Nanobody mutations at a surface of pyridoxal phosphate homeostasis protein

An arginine projecting from a helix stood out among the glutamates and nonpolar residues of the site on the target, pyridoxal phosphate homeostasis protein from unclassified Acidobacteriota. The binder was a 117-residue nanobody. All structures and binding effects described here were computed, not measured.

Target sequence: MIADRVAAVRERITRAAKRASRPPEKVTLLAVSKTFPPEAVREAYAAGVRDFGENRVQEAETKVPVLADLAKAGLHWHLVGHLQSNKARRAVALFEWIESLDGVDLARRLARVGEETARAVRALVQVDLAEEDAKSGLPEAELMAGLEAMRGLAPLRVEGLMVLPPYFDDPQAARPFFRRLRELRDQALAAGLLAGGELSMGMSHDLEVAVEEGATIVRVGTAIFGERPPREA

Starting nanobody: QVQLQESGGGLVQPGGSLRLSCAASGFTDSINSMRWYRQAPGEEREFVAFIHLKIGYTNYADSVKGRFTISRDNGKNTLYLQMNSLKPEDTAVYFCVAVVLASLRSWGQGTQVTVSS

Numbering is sequential along each chain and follows no antibody scheme. At the start, the binder's CDR2 lay across a target loop containing A130, E131 and E132 and a helix bearing the arginine, R180. Binder R35 formed a salt bridge with target E131, and CDR3 met target A141 and E142. Each variant carried mutations in the parent sequence, meaning the best nanobody up to that point.

The predicted interaction made by the K54→I/S103→A variant gained strength over the starting sequence. Binder I54 rested against target R180 as the lysine had, plausibly without the repulsion between like charges. Binder S103 had hydrogen-bonded to the backbone of target A141 and E142, whereas alanine only grazed them. Neither mutation was tested alone, and both were carried forward.

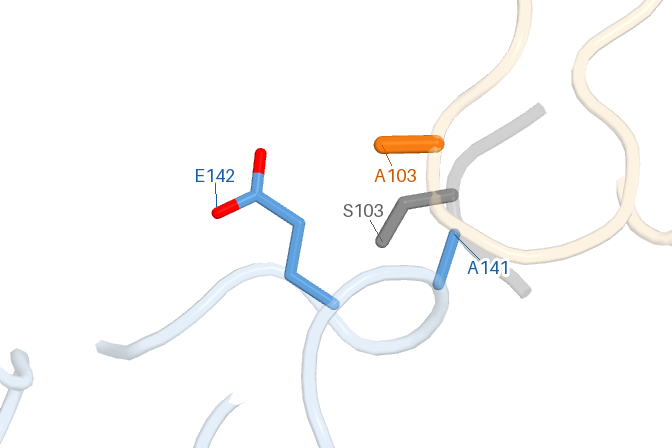
S103→A beside target A141 and E142, with the old side chain in gray, the new one in orange and target residues in blue. Dashes in these pictures mark polar contacts in a single prediction; only those that persist from model to model count as bonds in the text.

In the model, I55→M/Y57→L appeared to leave the nanobody far worse at binding, with no reliable placement on the target. In the parent sequence, I55 nestled against target L129, P176, F177 and R180, while Y57 lay against target A130, P166, F168 and F177. Both replacements were hydrophobic, suggesting that this largely nonpolar patch also required a particular shape. The variant was discarded.

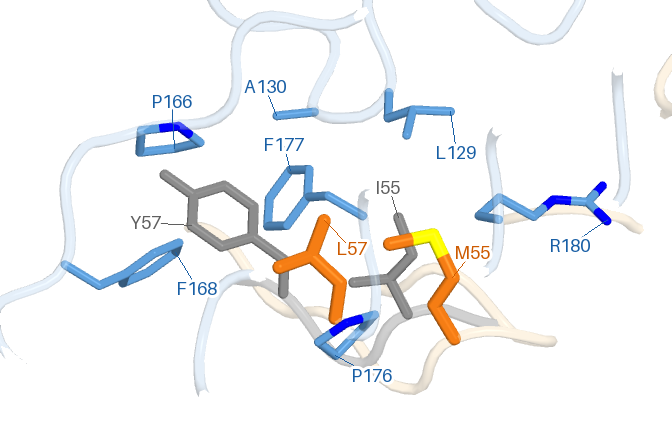
I55→M/Y57→L with target L129, A130, P166, F168, P176, F177 and R180.

The computed verdict on I55→T/A103→I was strongly detrimental, and the parent sequence stood. No dependable bound structure emerged. Threonine put a smaller, polar group where binder I55 had met target L129, P176, F177 and R180, and isoleucine added bulk where A103 had brushed target A141 and E142. Either lost packing or crowding could have been responsible.

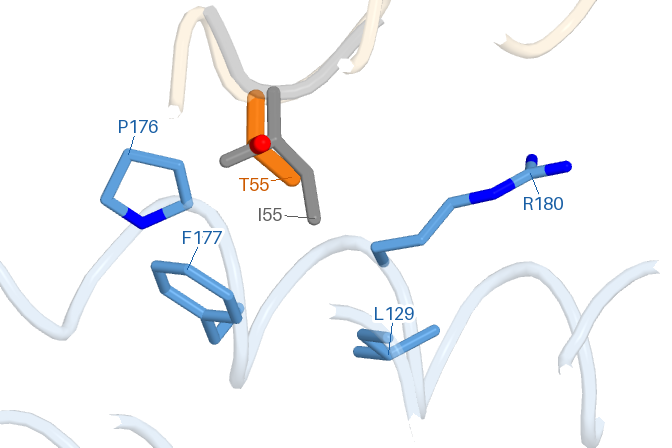
I55→T with target L129, P176, F177 and R180.

The modelled interaction of the Y57→V/A102→H variant lost much of its strength against the parent sequence, which was kept. The nanobody could not be positioned with confidence. Valine was probably too short to replace the tyrosine ring against target P166, F168 and F177. Binder A102 had only skimmed target A141, although a penalty from the larger histidine could not be excluded.

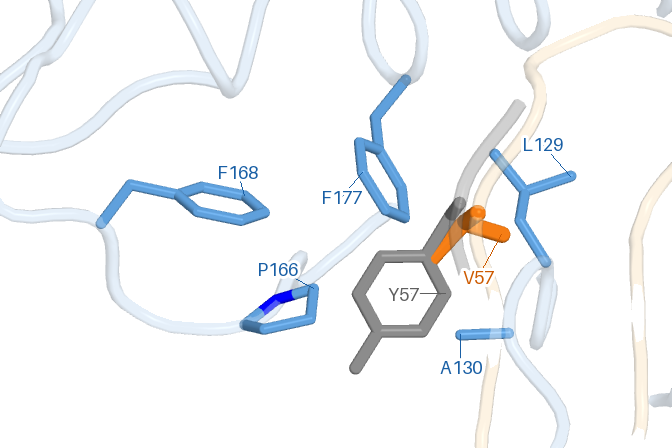
Y57→V with target L129, A130, P166, F168 and F177.

F50→R/Y57→E left the nanobody far worse at binding in the model, without a settled orientation, and was dropped. Binder F50 had covered target A130 and E131, and Y57 the adjoining proline and phenylalanine surface. Exchanging both rings for charged side chains probably sacrificed packing and raised the cost of shedding water.

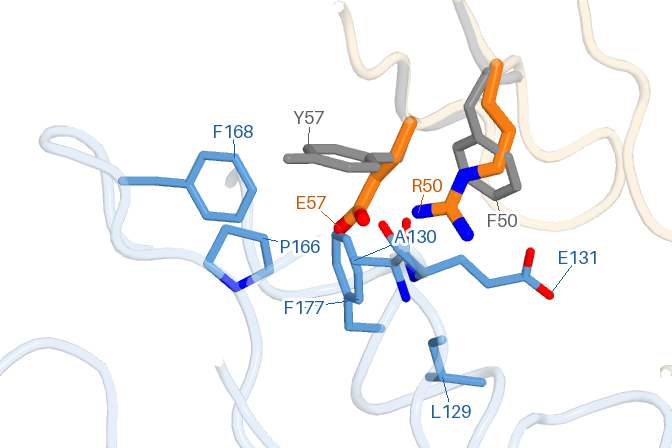
F50→R/Y57→E laid onto the parent's pose, with target L129, A130, E131, P166, F168 and F177.

For Y57→S/A103→S, the prediction was strongly detrimental, and neither mutation was retained. The bound arrangement was uncertain. Serine at binder position 103 had been compatible with a defined interface in the starting design, so the likelier cause was the loss of the Y57 ring from target A130, P166, F168 and F177.

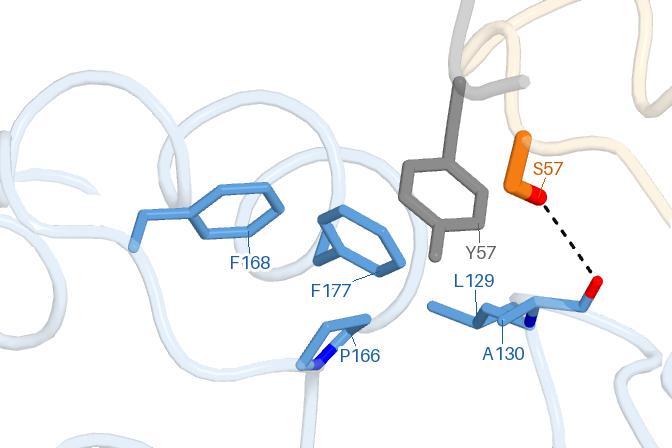
Y57→S with target L129, A130, P166, F168 and F177.

The interaction predicted for H52→K/I55→Q was far weaker than that of the parent sequence, which remained in place. Binder H52 had leaned on target E140 and hydrogen-bonded to it, but the variant gave no trustworthy complex. Lysine, although complementary in charge, may not have reproduced that geometry, and glutamine brought a polar amide to the mostly nonpolar surroundings of binder I55.

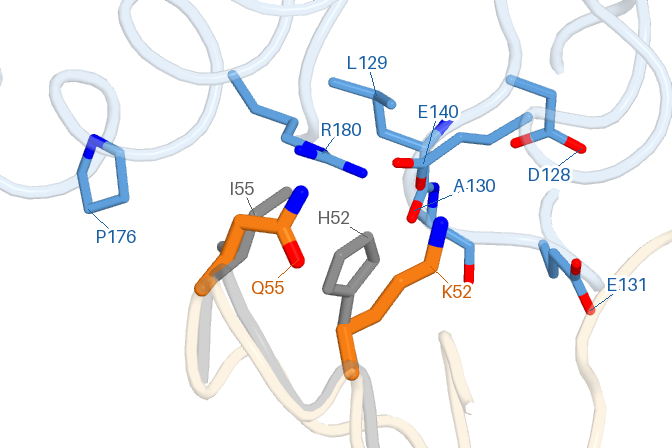
H52→K/I55→Q laid onto the parent's pose, with target residues including L129, E140, P176 and R180.

In the model, N32→L/A102→N appeared to make the nanobody better at binding. Binder N32 had hydrogen-bonded to target E140 and R180, whereas leucine packed against E140 and A141. At binder position 102, a marginal contact with target A141 became a hydrogen bond between the backbones. Exposed hydrogen bonds compete with water, so trading them for packing may have helped, as may the new backbone bond. Both mutations entered the parent sequence.

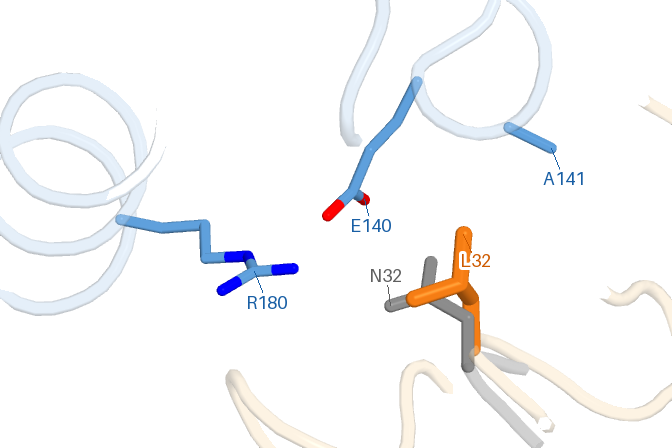
N32→L with target E140, A141 and R180.

The L32→R/N59→I variant was computed to be strongly detrimental and was set aside, having no well-defined binding mode. Arginine replaced the leucine that lay against target E140 and A141, and may have been repelled by nearby target R180. Isoleucine could not supply the side-chain hydrogen bonding available to binder N59, which had bonded to target E132.

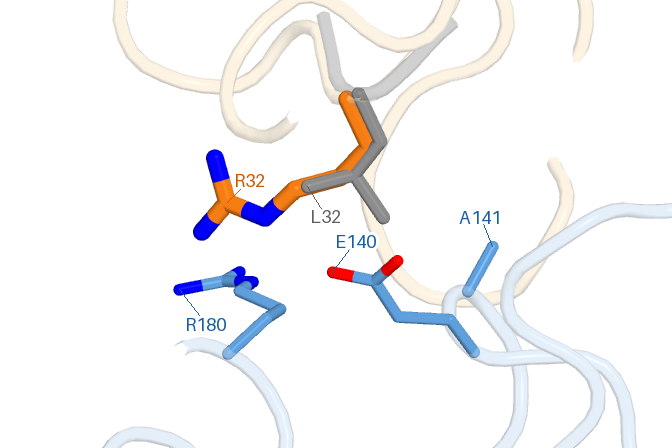
L32→R with target E140, A141 and R180.

With R35→E/I54→M/L101→A, the predicted interaction weakened greatly, and the parent sequence was unchanged. No reliable complex was obtained. The charge reversal put an acid where binder R35 had paired with target E131, making repulsion a plausible cause. However, the mutations also altered I54, which had rested on target R180, and L101, which had grazed target A141.

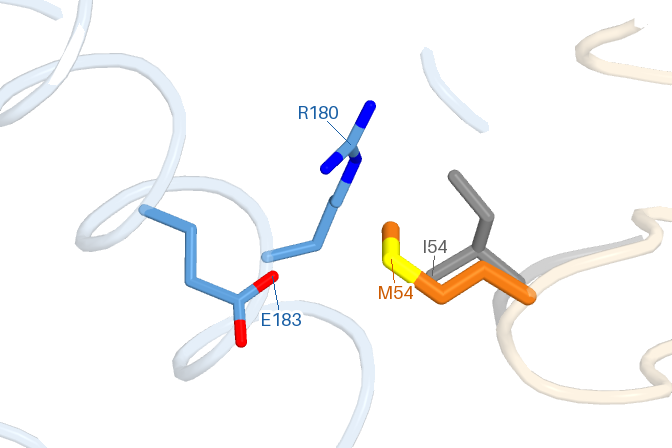
I54→M laid onto the parent's pose, with target R180 and E183.

V99→T/V100→L/L101→T appeared to leave the modelled nanobody better at binding. These CDR3 positions made only glancing contact with target A141, both before and after. Nearby, binder A103 settled against target A141 and left E142, while N102 lost its backbone hydrogen bond to target A141. The contacts did not clearly explain the gain, though they suggested a small shift of the loop. This variant became the parent sequence.

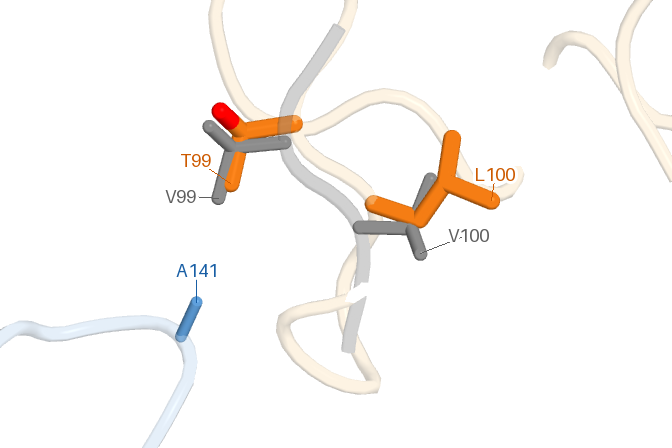
V99→T/V100→L with target A141.

The computed verdict on D29→S/R105→K was essentially inconsequential, and the parent sequence was kept. Neither binder position had a persistent contact with the target before or after mutation, consistent with both lying outside the interface.

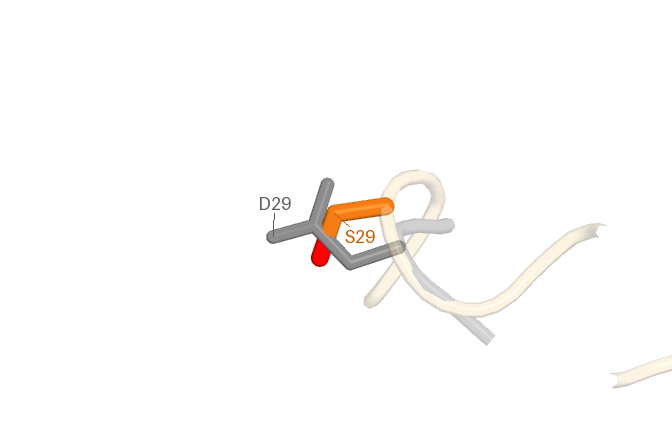
D29→S, with no target residue close enough to be drawn.

The modelled interaction of the S33→P/N102→R variant lost strength against the parent sequence, and it was not adopted. Binder S33 had hydrogen-bonded to target E131, which proline scarcely reached, and L32 lost its packing against target E140. These losses may have outweighed the gains: binder R102 formed a backbone hydrogen bond with target A141, H52 packed against target E140, and N59 bonded to the backbone of target A130.

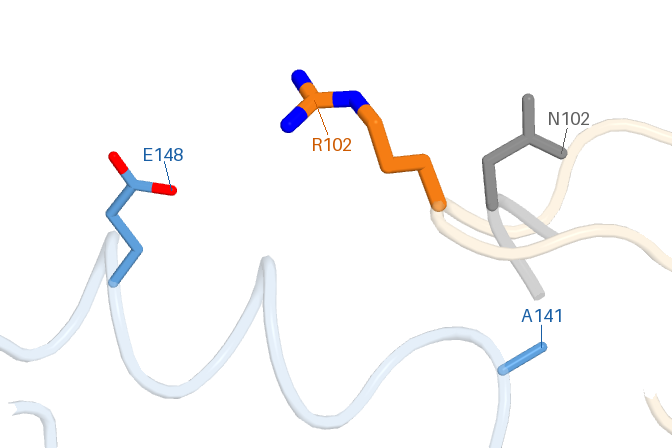
N102→R with target A141 and E148.

In the model, R35→Q/F50→Y left the nanobody far worse at binding, with its position unresolved, and was rejected. Neutral glutamine could not preserve the salt bridge to target E131. Tyrosine added a hydroxyl to the ring that had covered target A130 and E131, where there may have been little room for it. The two effects were not separated.

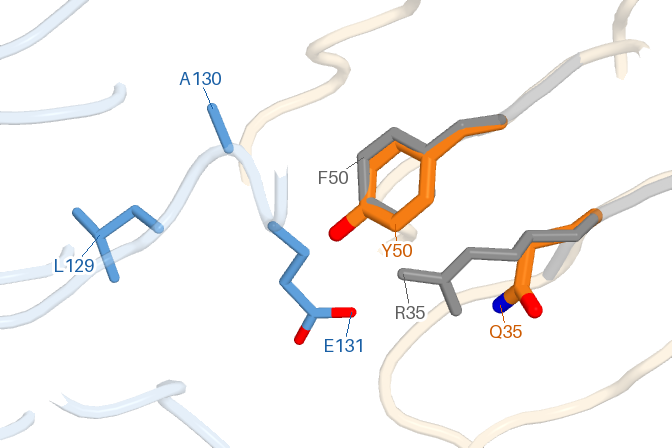
R35→Q/F50→Y laid onto the parent's pose, with target L129, A130 and E131.

The prediction for T101→L/N102→F was detrimental, so the parent sequence stood. Binder position 101 still only brushed target A141. Binder F102 and A103 both gained backbone hydrogen bonds with target A141, and A103 also packed against target E142. These added contacts did not account for the decline.

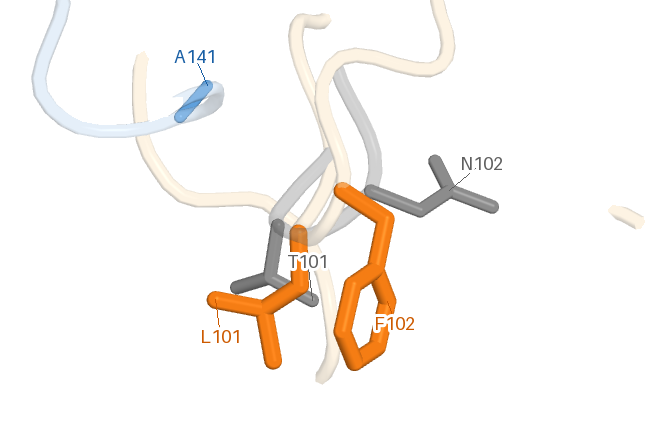
T101→L/N102→F with target A141.

The interaction computed for R35→G/I54→Y was far weaker than that of the parent sequence, which was retained. Binder Y54 lay against target R180 as isoleucine had, but glycine lost the salt bridge to target E131 and made no lasting contact. The missing charge pair was the likelier explanation, although the bulkier tyrosine may have contributed.

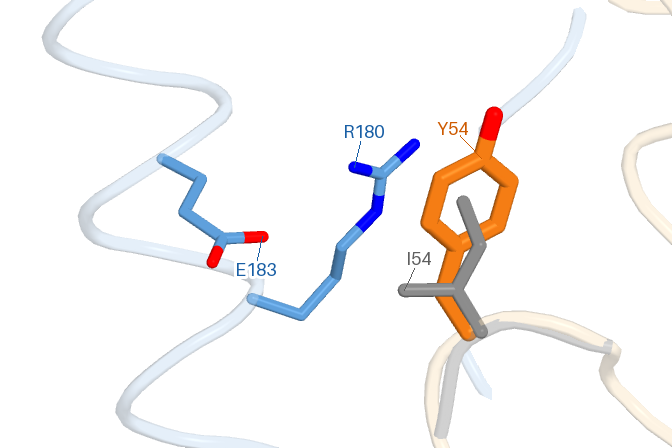
I54→Y with target R180 and E183.

The best design overall carried N32→L/K54→I/V99→T/V100→L/L101→T/A102→N/S103→A. It was predicted to bind far better than the starting nanobody, and its interface was modelled with confidence.

Final nanobody: QVQLQESGGGLVQPGGSLRLSCAASGFTDSILSMRWYRQAPGEEREFVAFIHLIIGYTNYADSVKGRFTISRDNGKNTLYLQMNSLKPEDTAVYFCVATLTNALRSWGQGTQVTVSS

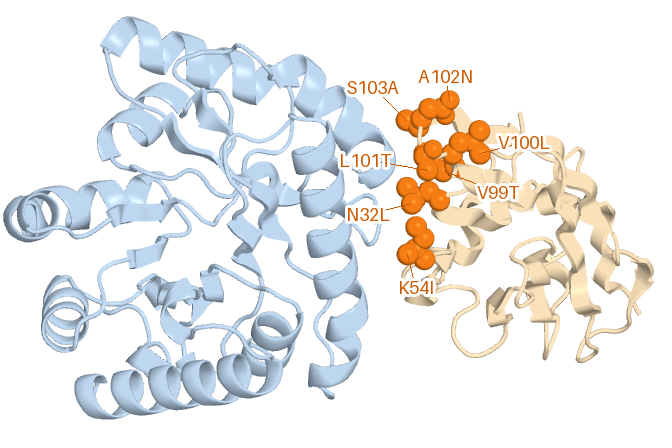
The whole final complex, with the target in pale blue, the binder in pale orange and side chains that differ from the start as orange spheres.

Taken together, the predictions favored a closely fitted nonpolar core in CDR2. Binder I55 supplied a branched hydrophobic side chain for target L129, P176, F177 and R180. Binder Y57 supplied an aromatic ring for target A130, P166, F168 and F177, along with a hydrogen bond to E132, and binder F50 covered target A130 and E131. Around this core, the favored design gave the target's glutamates polar partners: positively charged R35 and the hydrogen-bonding S33 for E131, and H52 for E140.

At the margins, the predictions favored leucine at binder position 32 against target E140 and A141, uncharged isoleucine at 54 against target R180, and a small alanine at 103 against target A141, preceded by T99, L100, T101 and N102. Because mutations were always made in groups, these individual preferences remained inferences. Extra backbone hydrogen bonds from CDR3 did not reliably improve predicted binding, and variants with proline at 33 or with arginine or phenylalanine at 102 fared worse. The predictions argued most strongly against combining L32→R with N59→I and against replacing binder R35, F50, H52, I55 or Y57, since every variant that did so was expected to bind far more weakly.